The target was a YcxB family protein from Enterobacteriaceae.

Target sequence: MLRLKINRSYIEQVMKIGSSRFFWNNIKKTYRKQGFLFIQTKENRCIIIPERVFKNEEETEKLYNFVKEKIAQNTME

Starting antibody Fv, with its heavy chain (HC) and light chain (LC) each numbered sequentially: VH: QVQLQESGAGLVKPSETLSLTCGVAGGSFSGYYWSWIRQPPGKGLEWIGEINHRGTTNYNPSLKSRVTISVDTSKSQFSLKLSSVTAADTAVYYCARVSSEGDSAGQILYWGQGTLVTVSS VL: DIQMTQSPSILSASVGDRVTITCRASQSIFIDLAWYQQKPGKAPTLVIYDASKLQSGVPSRFSGTESGTEFTLTISSLQPDDFATYYCQQHDYDTITFGQGTKLEIK

Structure prediction before any mutation:
């Protein structure tokens, strides 16, 4: 089962076989496509989150907007 | 090991600004978020906000309009100002170190002793 | 939003009892929860982190578990030193949120 840790510093994807931690300052873009939320690193690796794991559309949009805000914050001069 | 100590006035008049400083001894100041947390007498814990060494802040949305947290890395200190206080702001105020950008999730191992601030005429 | 609902508010128990305290998350996919113990006049101390990991120096009678949206703190055989107030804590994105607290009292 997909489990997430989300805070001001990173998103971490936790699975039975291991976990992957992605710091916001290494995320370059995010997008929603075909029922999935994609979070792409500067090295072109991706976290892929099925939107069905969220309670509803509002919760999906909240994470999506949060990631967009973190990308914008980390590209400011 | 890191040690934290709150300081500031223990009595503040209504409508004025509550001002506290946390001195940090031992350990690295960089690489962590530093928090203010409060607890009204007999009540639960309320996170106020946090700051890192670069000056990046995150605030509790319910307090954000009245809160300013600042950092002085040269003195290993960070500060809290809470404006327009009322009796509801009477609480024990703690400073704390949150586990870092590179550590496990935002657990809080190191707390100051806490200082009571009373808002009264 | 990740909402943390802690229960019960007050728990009365005797030395030797097995007690459980619950925090409920609004969604089942999040696992970033800590438990704190606080004695009167003292700062809180960390007991459990990452839902189930015991902090160094904490007695093994303390344990944390998760099931779906529910996170529990269990004390297997209550000792006099364990009467205190307990708080859960998790991130709501870039903010930190505490549960309302559970006061564990002598019956």
């Amino acid at each position: 089962m997909l489990r997430l840790k989300i805070n001001r510093s990173y998103i971490e994807q936790v699975m039975k076989i291991g976990s992957s931690r992605f710091f916001w300052n290494n995320i370059k873009k995010t997008y929603r496509k075909q029922g999935f939320l994609f979070i792409q690193t500067k090295e072109n690796r991706c976290i892929i989150i099925p939107e069905r794991v969220f309670k509803n559309e509002e919760e999906t949009e909240k994470l999506y907007n949060f990631v967009k805000e973190k990308i914008a914050q980390n590209t400011m001069e | 090991q890191v040690q934290l100590q709150e300081s500031g006035a223990g009595l503040v008049k209504p409508s004025e600004t509550l001002s506290l400083t946390c001195g940090v001894a031992g350990g690295s100041f960089s690489g962590y978020y530093w928090s203010w947390i409060r607890q009204p007498p007999g009540k639960g814990l309320e996170w106020i906000g946090e700051i890192n060494h670069r000056g990046t802040t995150n605030y509790n949305p319910s307090l954000k309009s009245r809160v300013t947290i600042s950092v002085d890395t040269s003195k290993s200190q960070f500060s809290l100002k809470l404006s327009s206080v009322t009796a509801a702001d009477t609480a024990v105020y703690y400073c704390a170190r949150v586990s870092s950008e590179g550590d496990s999730a935002g657990q809080i191992l190191y707390w100051g002793q806490g200082t009571l601030v009373t808002v009264s005429s | 939003d990740i909402q943390m609902t802690q229960s019960p508010s007050i728990l009365s128990a005797s030395v030797g009892d097995r007690v459980t305290i619950t925090c409920r998350a609004s969604q089942s996919i999040f696992i970033d929860l800590a438990w704190y113990q606080q004695k009167p006049g003292k700062a809180p101390t960390l007991v459990i982190y990452d839902a189930s990991k015991l902090q160094s120096g904490v007695p093994s009678r303390f344990s944390g578990t998760e099931s779906g949206t529910e996170f529990t703190l269990t004390i297997s055989s209550l000792q006099p030193d364990d009467f205190a107030t307990y708080y859960c804590q998790q991130h709501d994105y870039d903010t930190i949120t505490f549960g309302q607290g559970t006061k564990l009292e002598i019956k």

All structures and binding effects described here were predicted by computation, and none was measured.

## Mutant 1: LC I96M

With LC I96M, in CDR-L3, computed binding went up. The isoleucine had made no consistent contact with the target, whereas methionine just reached target R8. Its longer, more flexible side chain may have helped, although so faint a contact explained little. This mutant became the working design.

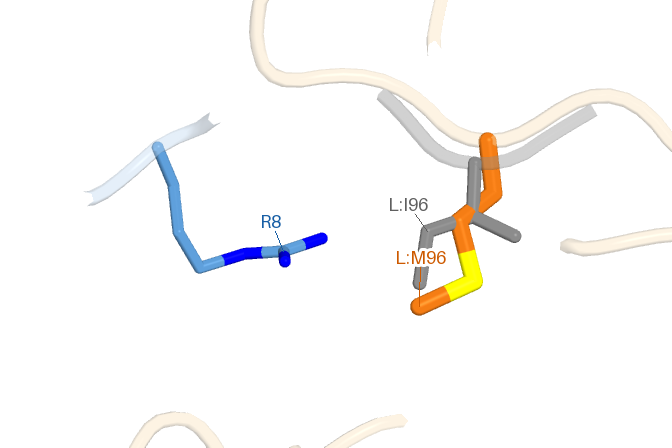
LC I96M and target R8, with the old side chain gray, the new one orange and the target blue. The close-ups each come from a single predicted structure, whose polar contacts are dashed; the text counts only contacts that most of the models share.

## Mutant 2: LC Y93E

LC Y93E scored far below the working design. The CDR-L3 tyrosine had rested against target I6 and the helical target residues K62, L63 and F66; with glutamate, the complex could not be modelled reliably. A short, charged side chain was probably a poor match for this largely nonpolar patch.

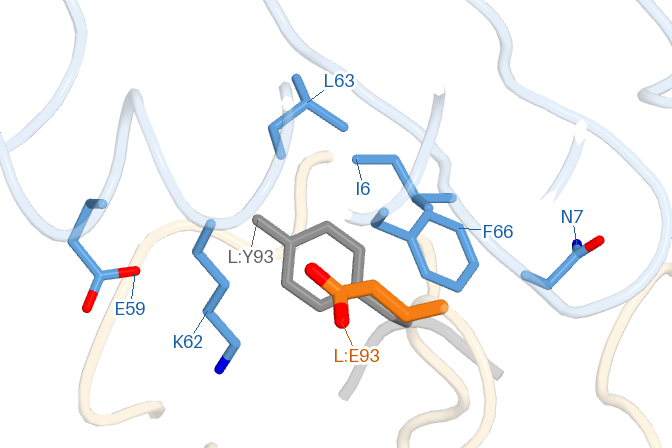
LC Y93E, laid onto the earlier pose, with target I6, K62, L63 and F66.

## Mutant 3: HC V98I + LC D92L

Computed binding rose with HC V98I + LC D92L, and both changes were kept. In CDR-H3, the larger isoleucine packed against target R8, which valine had only grazed. In CDR-L3, leucine traded a salt bridge with target K62 for nonpolar contact with target I6. Elsewhere, HC R54 and HC D103 gained polar contacts, while LC Q27 and LC I29 lost hydrogen bonds. Better packing plausibly contributed, but neither change could be credited alone.

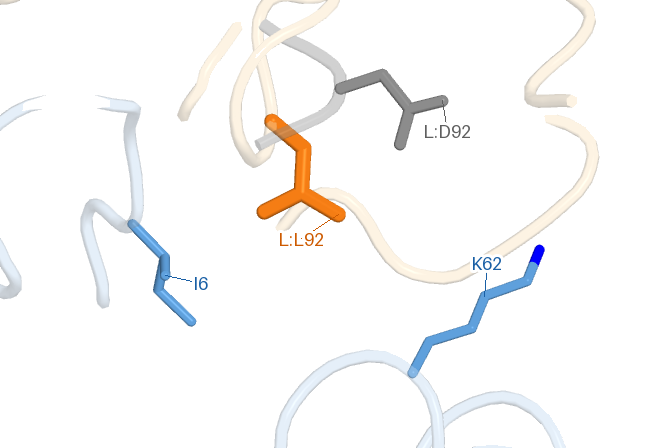
LC D92L beside target I6 and K62.

## Mutant 4: LC L92Y

LC L92Y lowered computed binding, so leucine stayed. Tyrosine gave up the packing against target I6 and only brushed target K62, while LC S28 lost its hydrogen bonds to target E59. The bulkier ring apparently fitted less well beside the target strand.

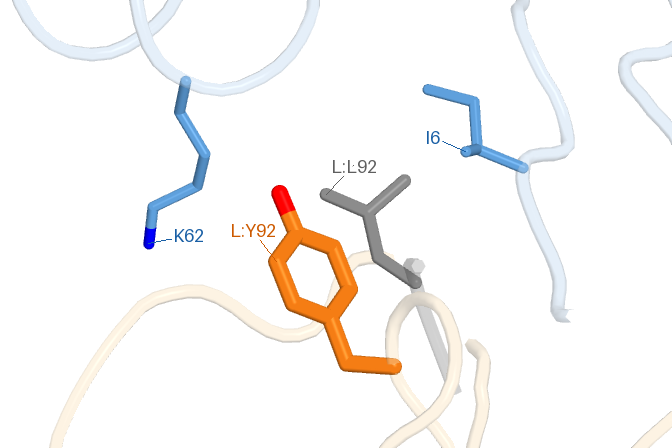
LC L92Y with target I6 and K62.

## Mutant 5: LC F30Y + LC D50W

The pair LC F30Y + LC D50W scored below the working design. In CDR-L1, tyrosine preserved the contacts with target L4, I6 and F54 and added a hydrogen bond to target E59. In CDR-L2, tryptophan still lay against target K5 but could not replace aspartate's salt bridge. Losing that charge pair, along with backbone hydrogen bonds from HC D103, may have been the cost, though the changes were not separated.

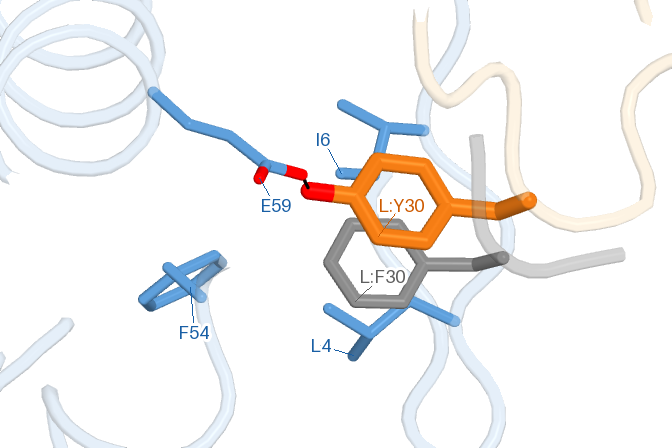
LC F30Y among target L4, I6, F54 and E59.

## Mutant 6: LC D32Y

Computed binding went down sharply with LC D32Y. Like the CDR-L1 aspartate, tyrosine touched target K5 and hydrogen-bonded to the backbone of target I6, and it even added contacts with both. However, nearby LC F30 lost its packing against target L4 and I6. The large ring probably made its own contacts at its neighbor's expense.

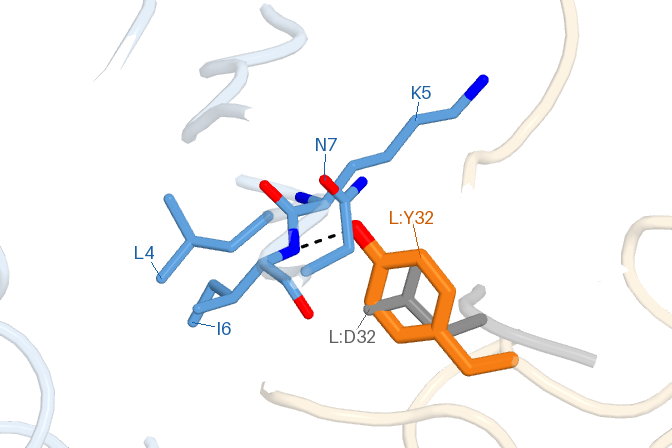
LC D32Y alongside target L4, K5, I6 and N7.

## Mutant 7: LC Y93P

LC Y93P fell far below the working design, and no dependable binding arrangement emerged. Besides packing its ring against the target, tyrosine had formed backbone-to-backbone hydrogen bonds with target I6 and R8. Proline, lacking both an aromatic ring and a backbone NH, probably disrupted both kinds of contact.

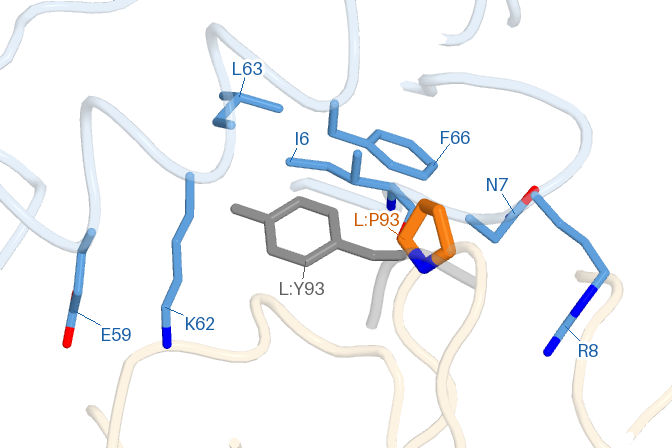
LC Y93P, superimposed on the earlier pose, with target I6, R8, K62, L63 and F66.

## Mutant 8: LC I31T + LC Y93F

LC I31T + LC Y93F left computed binding about level and was not adopted. Phenylalanine retained tyrosine's backbone hydrogen bonds and packing, suggesting that the hydroxyl was dispensable. In CDR-L1, threonine lay against target R3 instead of K5 and still hydrogen-bonded to the backbone of target L4, while LC E66 lost its salt bridge with target R3.

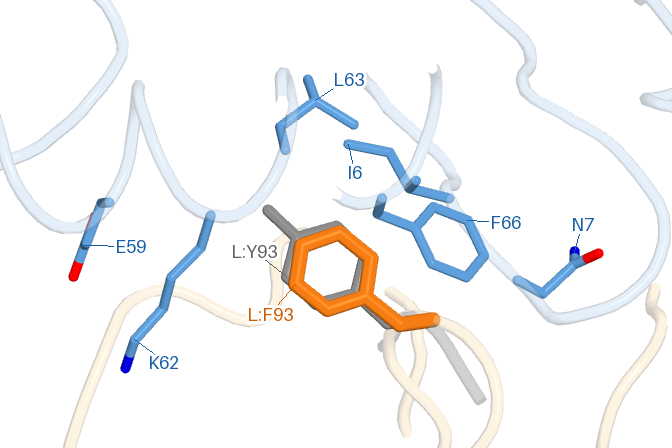
LC Y93F among target I6, K62, L63 and F66.

## Mutant 9: HC S104T

HC S104T scored about the same as the working design, and serine stayed. This CDR-H3 serine had only skimmed target K5, Y10 and R21, and threonine made no lasting contact. Neighboring HC G102 and HC D103 rearranged their polar contacts with no evident net benefit.

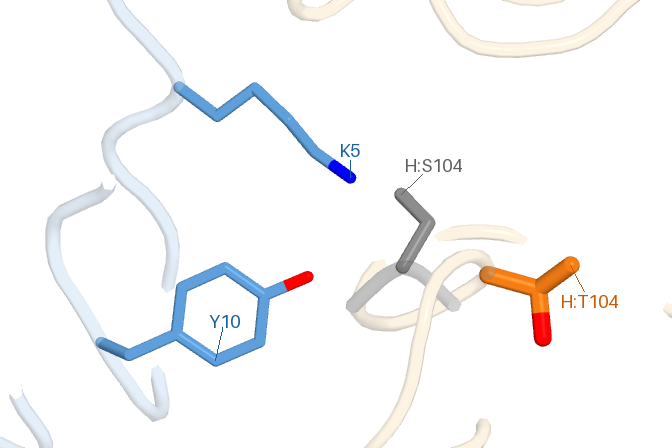
HC S104T with target K5 and Y10.

## Mutant 10: HC R54L

Computed binding held steady with HC R54L, which was not kept. The CDR-H2 arginine had formed a salt bridge with target E77, whereas leucine found no regular partner. A charge pair at the target's very end, probably mobile and exposed to water, seemed to contribute little.

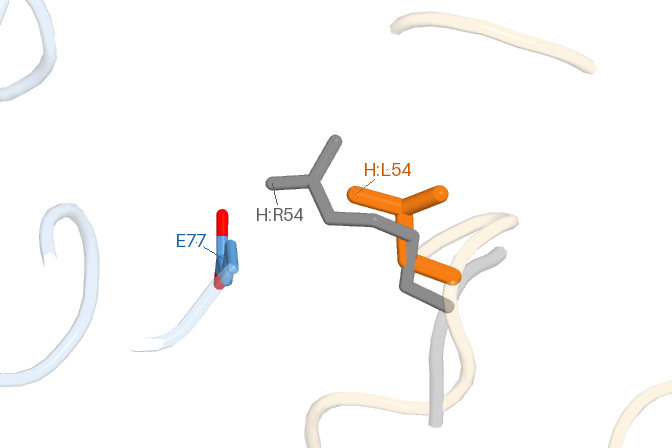
HC R54L with target E77.

## Mutant 11: LC D32N + LC Y93L

LC D32N + LC Y93L roughly matched the working design without replacing it. Asparagine, close to aspartate in size, stayed against target K5 and hydrogen-bonded to the target backbone at L4 and I6. Leucine kept the backbone pairing and the packing against target I6, K62 and F66, though not L63. In this combination, neither the charge at LC 32 nor the ring at LC 93 appeared essential.

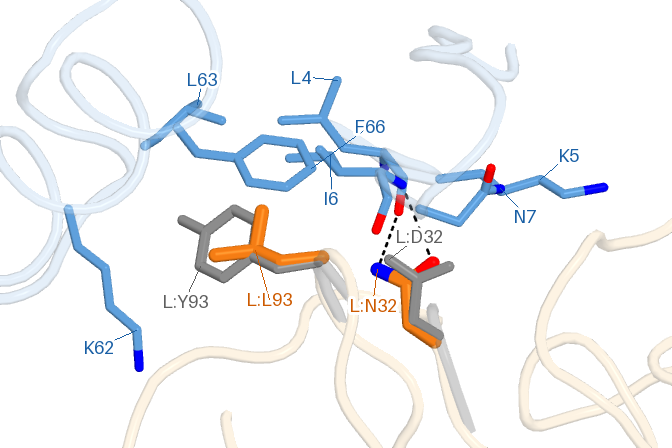
LC D32N + LC Y93L with target L4, K5, I6, K62, L63 and F66.

## Mutant 12: HC R54N + LC T95D

HC R54N + LC T95D made little difference to computed binding, and neither change was retained. Asparagine gave up the salt bridge with target E77, again suggesting that it mattered little. In CDR-L3, aspartate formed a backbone hydrogen bond to target R8, which threonine had only grazed, while CDR-H3 lost hydrogen bonds to target K5 and R21.

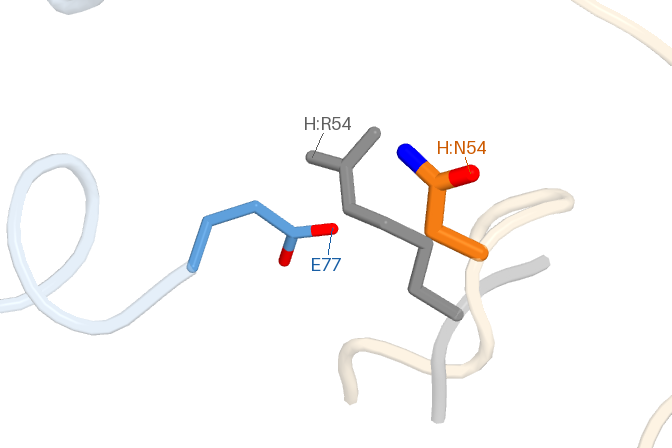
HC R54N with target E77.

## Mutant 13: HC I98Y + HC S104Y

With HC I98Y + HC S104Y, computed binding was essentially unchanged, and the working design stood. HC Y98 packed against target R8, as isoleucine had, and added a hydrogen bond to it; HC Y104 found no stable contact. Any gain may have been offset within the loop, where HC D103 and HC A105 lost contacts.

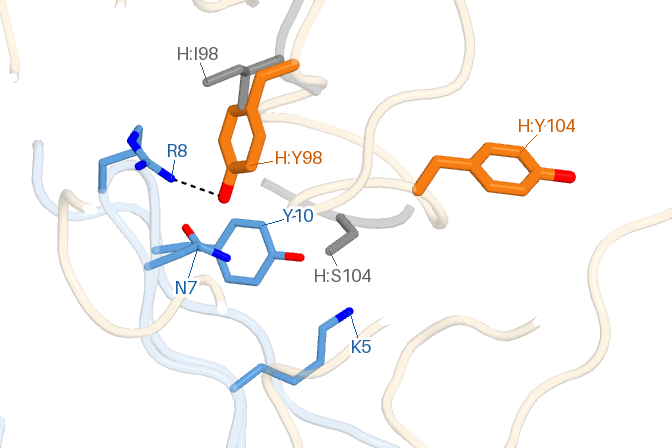
HC I98Y + HC S104Y with target K5, N7, R8 and Y10.

## Mutant 14: LC Y93T

LC Y93T sent computed binding far down and yielded no trustworthy model of the complex. Unlike proline, threonine had a backbone NH, and unlike glutamate, it was uncharged. It was probably too short and polar to cover target I6, K62 and F66 as tyrosine, phenylalanine and leucine had.

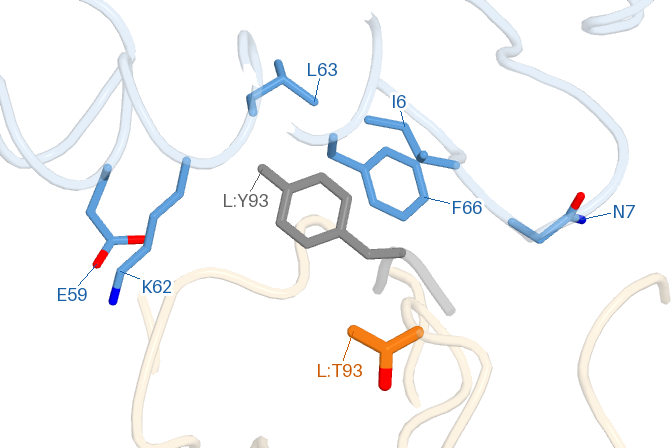
LC Y93T with target I6, K62, L63 and F66.

## Mutant 15: LC S28H

LC S28H scored above the working design and replaced it. The CDR-L1 serine had hydrogen-bonded to target E59 through both backbone and side chain. Histidine kept the backbone bond and laid its ring against target V53 and F54. This added packing probably outweighed the losses, which included the HC R54 salt bridge and the contact between LC D94 and target R8.

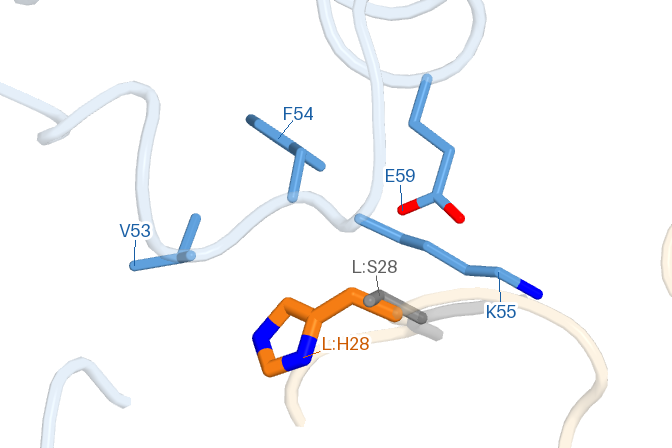
LC S28H beside target V53, F54, K55 and E59.

## Mutant 16: LC F30D

Computed binding dropped steeply with LC F30D. Aspartate formed a salt bridge with target R3 but abandoned phenylalanine's packing against target L4, I6 and F54, and LC Q27 and LC H28 lost contacts with the target helix. The new charge pair apparently could not make up for uncovering a hydrophobic patch.

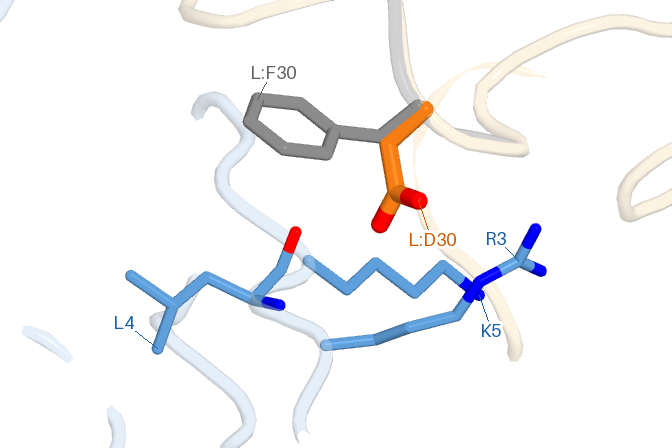
LC F30D, with the old binder laid onto the new pose, near target R3, L4 and K5.

## The resulting design

The best design combined HC V98I + LC S28H + LC D92L + LC I96M. Its computed binding was far above that of the start, and its interface was modelled with confidence.

Final sequence: VH: QVQLQESGAGLVKPSETLSLTCGVAGGSFSGYYWSWIRQPPGKGLEWIGEINHRGTTNYNPSLKSRVTISVDTSKSQFSLKLSSVTAADTAVYYCARISSEGDSAGQILYWGQGTLVTVSS VL: DIQMTQSPSILSASVGDRVTITCRASQHIFIDLAWYQQKPGKAPTLVIYDASKLQSGVPSRFSGTESGTEFTLTISSLQPDDFATYYCQQHLYDTMTFGQGTKLEIK

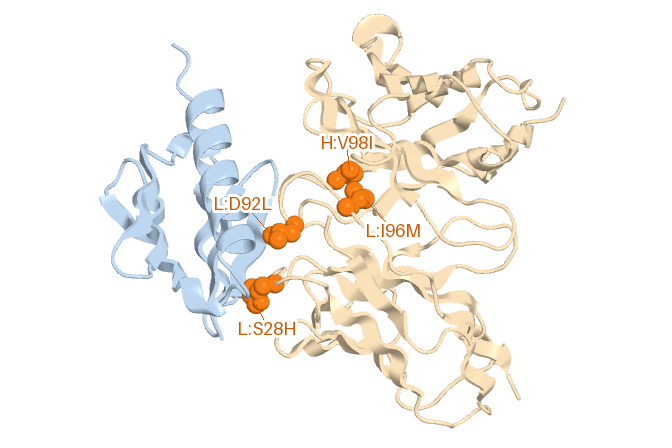
The final complex, with the target pale blue, the binder pale orange and side chains that differ from the start as orange spheres.

The predictions chiefly favored hydrophobic cover on the target's nonpolar patches. LC 93 needed a sizeable hydrophobic side chain against target I6, K62 and F66, with a backbone able to pair with target I6 and R8. Tyrosine served, as did phenylalanine or leucine in double mutants. LC 30 favored phenylalanine against target L4, I6 and F54, and nearby LC 32 suited a compact hydrogen-bonding residue.

Around this core, the predictions favored histidine at LC 28, leucine at LC 92 and methionine at LC 96. Target R8 lay against HC Y33 and paired with HC E50, while LC D50 and LC E66 paired with target K5 and R3, though none of these binder residues was tested alone. HC 54 and HC 104 were largely indifferent to the replacements tried. The changes to avoid were acidic residues at LC 30 or LC 93, proline or threonine at LC 93, and tyrosine's bulk at LC 32 or LC 92.